The target is reactive intermediate/imine deaminase from Actinomycetes.

Target sequence: MALAQQAVTFIPEPGADPEAALYSDTATAGGVVWTTQIPTSPDGTMPDGIEAQSRQVLDNLRYALERAGSCLDHVMHMTIYFTDMTERAVFNELYREYFSAPRPVRCALGVNQLGIPGMKVELTATAAVTSAG

Starting nanobody (VHH), numbered sequentially rather than by an antibody scheme: EVQLVESGGGVVQPGGSLRLSCAASGSPVSKLVLYWYRQAAGIERELIATILIDGKGNYVDSVKGRFTISRDNSENTMYLQMNSLRAEDTGLYYCAASKVPGKDSPSYWGQGTLVTVSS

The two are predicted to dock like this:
Amino acid sequence: MALAQQAVTFIPEPGADPEAALYSDTATAGGVVWTTQIPTSPDGTMPDGIEAQSRQVLDNLRYALERAGSCLDHVMHMTIYFTDMTERAVFNELYREYFSAPRPVRCALGVNQLGIPGMKVELTATAAVTSAG
Amino acid sequence: EVQLVESGGGVVQPGGSLRLSCAASGSPVSKLVLYWYRQAAGIERELIATILIDGKGNYVDSVKGRFTISRDNSENTMYLQMNSLRAEDTGLYYCAASKVPGKDSPSYWGQGTLVTVSS
């Protein structure tokens, strides 16, 4: 028990230089995965608009969790950052396609800007590792 | 192993123009996400423009319409064309890069080049 809780596994972002990168794609410890996702595609581009960005960030979350031995159904908590809170309803419609009830604990808030100009949504999540895989 | 060197800073009058250069080595600029940041006295370093791998430039509101980010793959160099300069544009300008879009910060940084806008 105590030894397993001391172990931390980091998975780097696909395509990142792990020596130069300031962060990992996921971290896993004690049966829990932590991650933060932005709405960029695997080829390093970002779609325009809240609808395409919401779909991209949710797809990225699914992919990162699956690489870490988890899944969307095991997400426990999310914090969602928007640069324009009037666009939250568009995200919510897509979110319903990715998460069936009962849904994760959730917080949504507005911020002045995110890491790339034009980025409208970013999220952080914790999820339970899938039991025995 | 990506290295970035800025140049082109200087003193310019309000309303003037200046072009900054960022020479890259260790990776083709066509495979990098590239950024310009600036740091004015008493202010944290702020992102002002980004050029993504598809070549699309993105700008914060304070520079939109006045600044243009671009790259030249044959020279392996990124540029920032700054027009209609104002006193508040004075600061140290950094180029930065990552191999993937950064969630909060780029992986590689230049040393900075100083731009002073004064009459």
């Amino acid at each position: 028990m105590a030894l397993a809780q001391q172990a931390v596994t980091f998975i780097p972002e696909p395509g990142a230089d792990p020596e130069a990168a300031l962060y990992s794609d996921t971290a896993t410890a004690g049966g829990v995965v932590w991650t933060t996702q932005i709405p960029t595609s695997p080829d390093g581009t970002m779609p325009d608009g809240i609808e395409a960005q919401s779909r991209q960030v949710l797809d990225n979350l699914r992919y990162a969790l699956e690489r870490a031995g988890s899944c969307l159904d095991h997400v426990m908590h999310m914090t969602i950052y928007f640069t324009d809170m009037t666009e939250r309803a568009v995200f919510n419609e897509l979110y319903r396609e990715y998460f069936s009830a009962p849904r994760p604990v959730r917080c949504a808030l507005g911020v002045n800007q995110l890491g790339i100009p034009g980025m409208k949504v970013e999220l952080t999540a914790t999820a339970a590792v899938t039991s025995a895989g | 192993e990506v290295q970035l060197v800025e140049s082109g800073g200087g003193v310019v009058q309000p309303g003037g123009s200046l072009r900054l250069s960022c020479a890259a080595s260790g990776s083709p600029v066509s495979k990098l996400v590239l950024y310009w940041y600036r740091q004015a006295a008493g202010i944290e370093r702020e992102l002002i423009a980004t050029i993504l791998i598809d070549g699309k430039g993105n700008y914060v509101d304070s520079v939109k319409g006045r600044f243009t980010i671009s790259r030249d793959n044959s020279e392996n160099t990124m540029y920032l064309q700054m027009n209609s300069l104002r006193a508040e544009d004075t600061g140290l300008y950094y180029c930065a890069a990552s191999k993937v879009p950064g969630k909060d910060s780029p992986s590689y940084w230049g040393q900075g080049t100083l731009v002073t806008v004064s009459s």

All structures and outcomes here are computed predictions, not measurements.

## Variant 1: K56Y

Binder K56, in CDR2, forms a salt bridge with target D48. The predicted outcome of K56Y is a large loss of engagement relative to the starting design, which is the first incumbent. The variant cannot be placed reliably on the target. Tyrosine has no positive charge to offer D48, so the missing salt bridge is a likely cause.

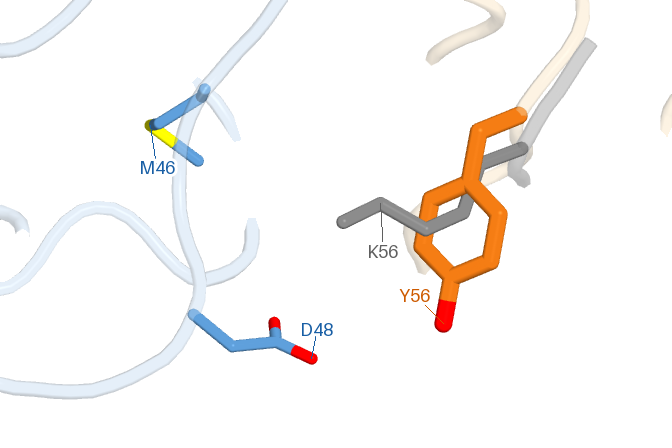
K56Y near target M46 and D48, with the old side chain in gray, the new one in orange and target residues in blue. In every panel, a dashed line is a polar contact in that particular model; the text goes by what most predictions agree on, which may be fewer bonds.

## Variant 2: K103V

Binder K103, in CDR3, makes salt bridges with target E13 and D25 and lies against Y23, T36 and I38. It also hydrogen-bonds to the T36 backbone and, through its own backbone, to Y23. If K103V is tested, it is expected to come out far behind the incumbent. No dependable complex emerges, probably because a short, uncharged branch cannot reach or pair with those acidic groups.

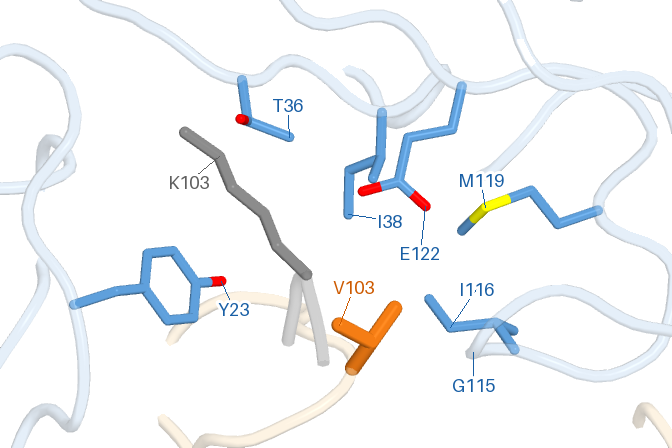
K103V among target residues including Y23, T36, I38 and E122.

## Variant 3: K103A

The same binder lysine, the partner of target E13 and D25, becomes alanine. Scoring K103A predicts much poorer binding, and the binding mode is again uncertain. Since alanine is unlikely to crowd the site, the shared problem with valine appears to be the loss of lysine's length and charge.

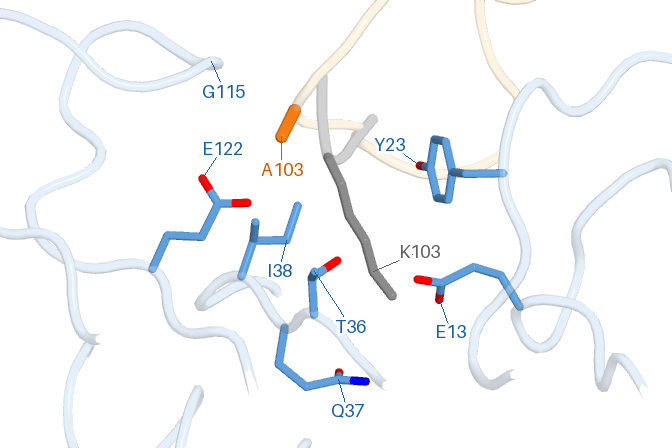
K103A with nearby target residues, including E13, Y23, T36 and I38.

## Variant 4: N58D/V100P

Binder N58, in CDR2, rests on target P117, while V100, in CDR3, sits against target E13, G15 and A16. With N58D/V100P in place, the target is predicted to be engaged far worse than by the incumbent. The new contacts cannot be read with confidence. Aspartate adds a charge beside a nonpolar ring and proline restricts the CDR3 backbone, so either edit could be responsible.

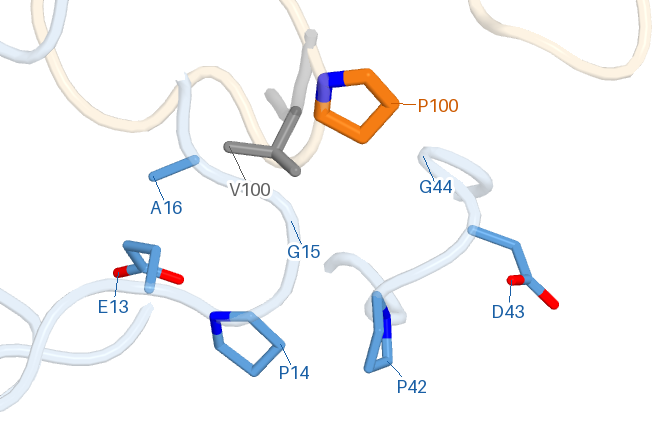
V100P beside the target stretches E13 to A16 and P42 to G44.

## Variant 5: P106V

The edit P106V replaces a CDR3 proline that only grazes target L22. The predicted outcome for binding is a steep decline, with no well-defined complex. So slight a contact does not explain the result, though the proline may help hold CDR3 in its binding shape.

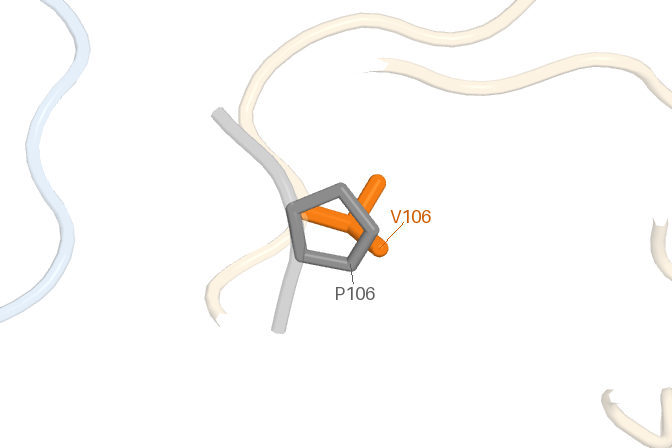
P106V, with no target residue close enough to be drawn.

## Variant 6: P101N/S107I

In CDR3, binder P101 lies against target T40 and G44, and binder S107 touches target A20. The predicted affinity of P101N/S107I, set against the incumbent, comes out far behind. The model gives no trustworthy arrangement of the two proteins. Asparagine may loosen the loop, or isoleucine may be too bulky beside A20, and the pair does not separate these possibilities.

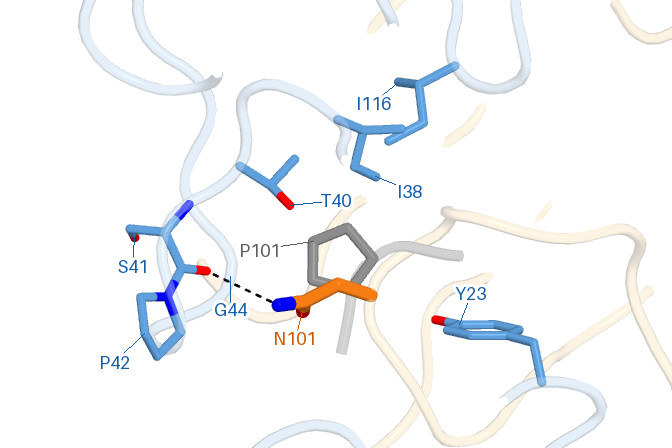
P101N near target residues including Y23, I38, T40 and G44.

## Variant 7: L52W/I53K

In CDR2, binder L52 contacts target T45, M46 and I116, and its neighbor I53 rests on target G44. The predicted outcome of L52W/I53K for engagement is an improvement, and both edits are carried forward in the new incumbent.

W52 keeps leucine's partners and also reaches target T40. K53 stays against G44 and gains a backbone-to-backbone hydrogen bond with it. The broad indole plausibly covers this partly nonpolar patch more fully, and the new bond, which needs no lysine charge, may reflect a small shift of the loop. Neither edit can be credited alone.

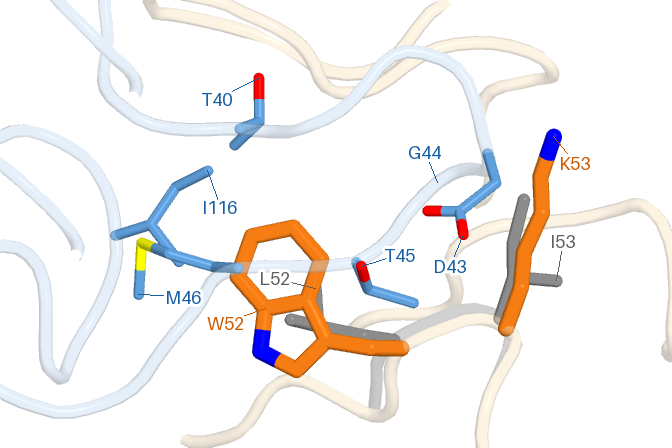
L52W/I53K against target T40, D43, G44, T45, M46 and I116.

## Variant 8: N58Q/P101N

Binder N58 touches target P117. Binder P101 contacts target T40 and G44, and in this incumbent its backbone also hydrogen-bonds to target Y23. In a test, N58Q/P101N would be expected to fall far behind the incumbent. Its position on the target is unresolved. Both variants containing P101N fare badly, which casts suspicion on losing the proline, although each carries a second edit.

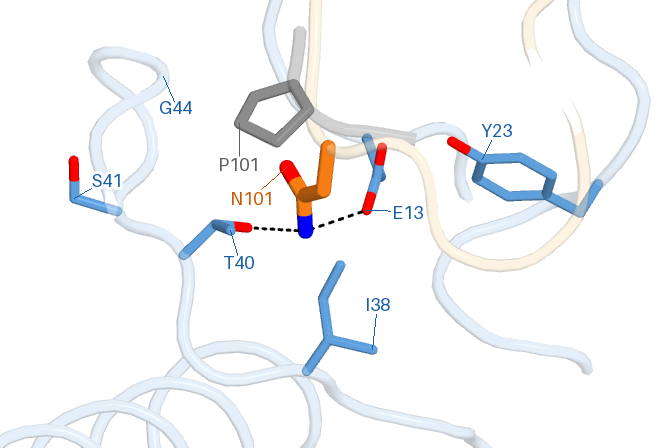
P101N with target E13, Y23, I38, T40, S41 and G44.

## Variant 9: K53H

Binder K53 lies against target G44, and their backbones share a hydrogen bond. Modelling K53H suggests much poorer binding and yields no reliable complex. Histidine could in principle make the same backbone bond, so the contacts leave the loss unexplained. Its ring may fit less easily here than the aliphatic chains of isoleucine and lysine.

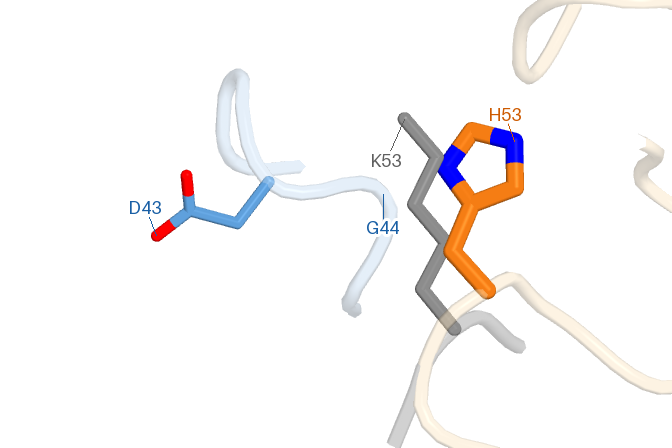
K53H beside target D43 and G44.

## Variant 10: W52F/N58F

Binder W52 covers target T40, T45, M46 and I116, and binder N58 meets target P117. With W52F/N58F in place, the target is predicted to be engaged about as well as by the incumbent, so neither edit is kept.

F52 retains tryptophan's partners and adds target G44, while F58 spreads across target M46, P117 and G118. Binder K56, however, loses a hydrogen bond to the M46 backbone. The added packing may offset that loss, though one edit could also be masking the other.

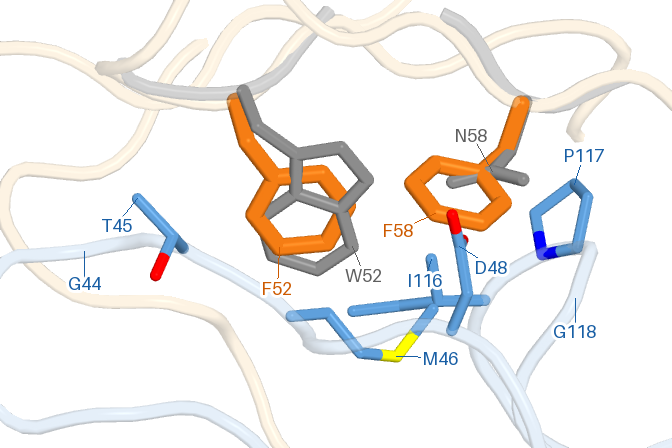
W52F/N58F near target residues including G44, M46, I116, P117 and G118.

## Variant 11: N58L

Binder N58, which lies on target P117, is now edited alone, as N58L. The computed outcome for binding is a sharp decline, and the variant finds no convincing placement. Hydrophobicity alone seems insufficient here. Asparagine's amide and phenylalanine's ring are both flat and may suit the proline surface better than branched leucine, although phenylalanine appears only alongside W52F.

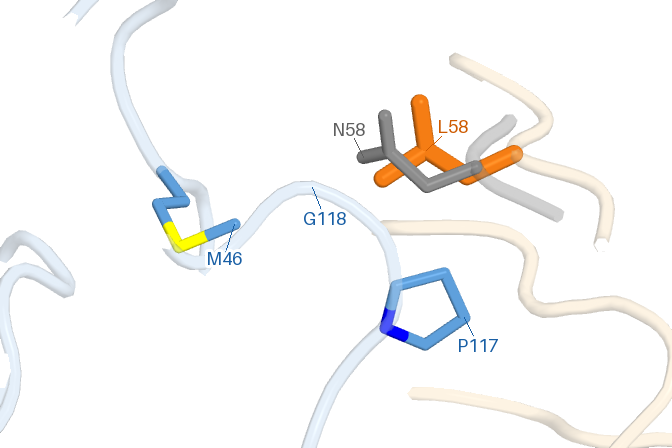
N58L next to target M46, P117 and G118.

## Variant 12: S107R

Binder S107 sits against target A20. The modelled affinity of S107R comes out behind that of the incumbent.

R107 still touches A20, but the interface shifts elsewhere. Binder N58 gains contact with target G118, and binder D104 with target L22 and Y23. Meanwhile binder T50 leaves target I116, binder V100 leaves target A16, and binder K103 loses its salt bridge to target D25. Accommodating arginine probably displaces CDR3, at a cost the new contacts do not repay.

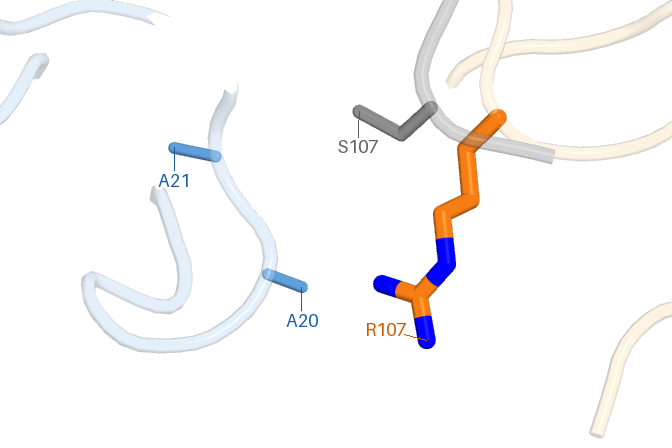
S107R beside target A20 and A21.

## Variant 13: D54I/K56R

Binder D54 contacts target T45, while binder K56 pairs with target D48 and hydrogen-bonds to the M46 backbone. For engagement of the target, the predicted outcome of D54I/K56R is a large loss. No credible complex is available to inspect. Arginine keeps the charge but may not reproduce lysine's geometry, or isoleucine may disturb the CDR2 turn.

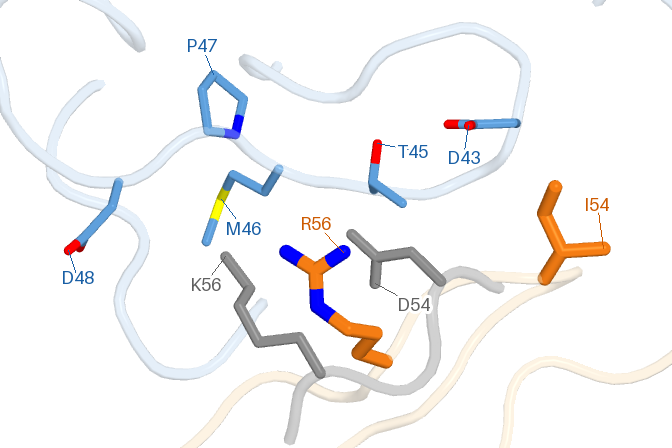
D54I/K56R near target D43, T45, M46, P47 and D48.

## Variant 14: Y59K

Binder Y59, in CDR2, makes only glancing contact with target P117. If Y59K is tested, it is predicted to come out behind the incumbent. K59 is just as marginal a partner for P117, so the contacts do not account for the decline. Tyrosine may instead support the nanobody's own structure.

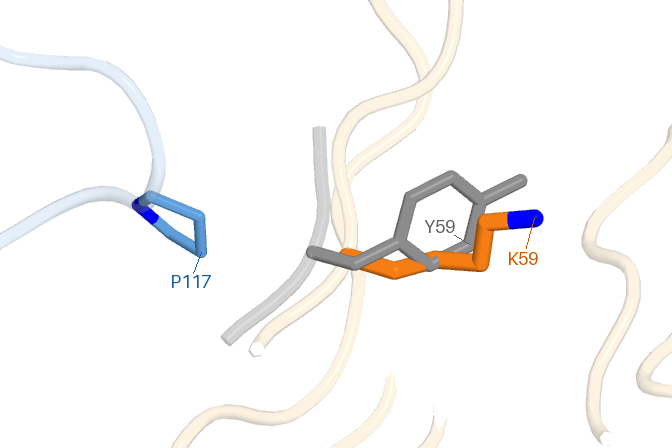
Y59K with target P117.

## Variant 15: W52P

Binder W52 spans target T40, T45, M46 and I116. Scoring W52P predicts far poorer binding, with no settled orientation on the target. Proline offers less reach than leucine, phenylalanine or tryptophan and constrains the backbone, so it probably uncovers the patch and may also distort CDR2.

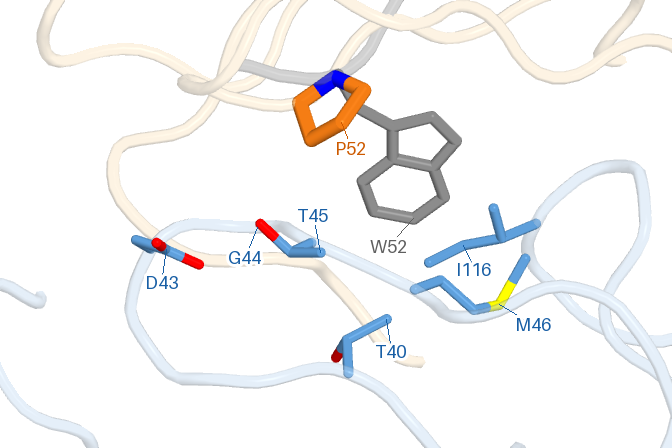
W52P facing target T40, D43, G44, T45, M46 and I116.

## Variant 16: N58G/V100R

Binder N58 rests on target P117, and in this incumbent V100 contacts target G15 and A16. With N58G/V100R in place, modelled engagement is far worse than the incumbent's.

G58 scarcely reaches P117, and R100 only skims target E13, P14, Y23 and P42, forming no salt bridge. Binder T50 and V60 also lose their respective contacts with target I116 and P117. Close packing seems to suffer at both edited sites, and the blame cannot be divided.

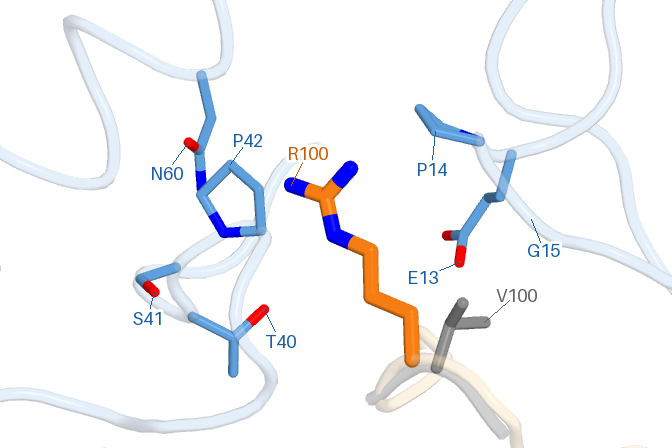
V100R near target residues including E13, P14, G15 and P42.

## Variant 17: G102T

The edit G102T adds a side chain to a CDR3 glycine that lies at the edge of contact with target Y23, I38 and I116. The predicted outcome for binding is a large improvement, and the variant becomes the incumbent.

T102 hydrogen-bonds to Y23 and presses against I116. Nearby, binder K103, D104 and Y108 gain packing against target E13, Y23 and D17, respectively. Threonine appears to fill a gap with matching chemistry, offering a hydroxyl to the tyrosine and a methyl group to the isoleucine, and may thereby seat the loop more closely.

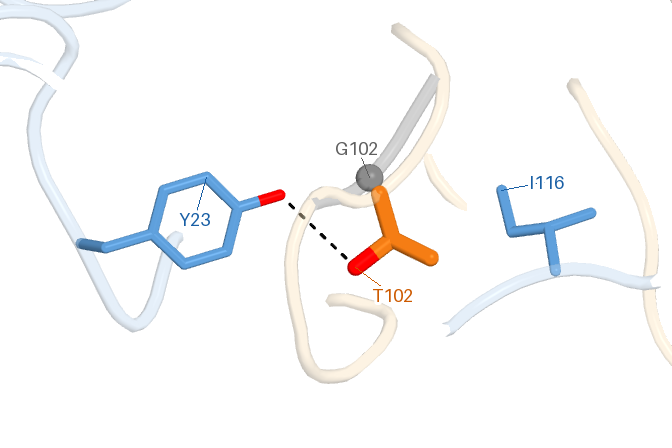
G102T with target Y23 and I116.

## The best design

The top-ranked design carries L52W/I53K/G102T. It is predicted to bind far better than the start, and its interface is modelled with confidence.

Final sequence: EVQLVESGGGVVQPGGSLRLSCAASGSPVSKLVLYWYRQAAGIERELIATIWKDGKGNYVDSVKGRFTISRDNSENTMYLQMNSLRAEDTGLYYCAASKVPTKDSPSYWGQGTLVTVSS

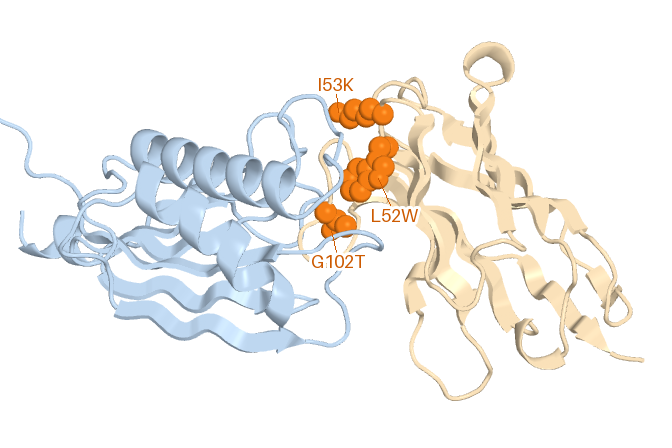
The whole final complex, with the target in pale blue, the binder in pale orange and the side chains that differ from the start as orange spheres.

## What this target wants from a binder

In CDR3, the predictions favor a long, positive lysine at 103 to reach target E13 and D25, next to a threonine at 102 that serves both target Y23 and I116. They support keeping P106 and a small residue at 107. V100 and P101 also look worth keeping, although that evidence comes only from paired edits.

In CDR2, they favor a large hydrophobic residue at 52 over target T40, T45, M46 and I116. Tryptophan together with K53 is preferred to the starting pair, and phenylalanines at both 52 and 58 do about as well. Lysine at 56 supplies the charge for target D48, asparagine at 58 suits target P117, and tyrosine is preferred to lysine at 59.

The predictions argue against removing the lysine salt bridges, replacing the CDR3 prolines, or introducing proline at 52, histidine at 53, leucine at 58 or arginine at 107. Although the site has several acidic residues, extra positive charge is no general remedy. Added bulk is favored where it fills unused space with suitable chemistry and leaves the existing salt bridges intact.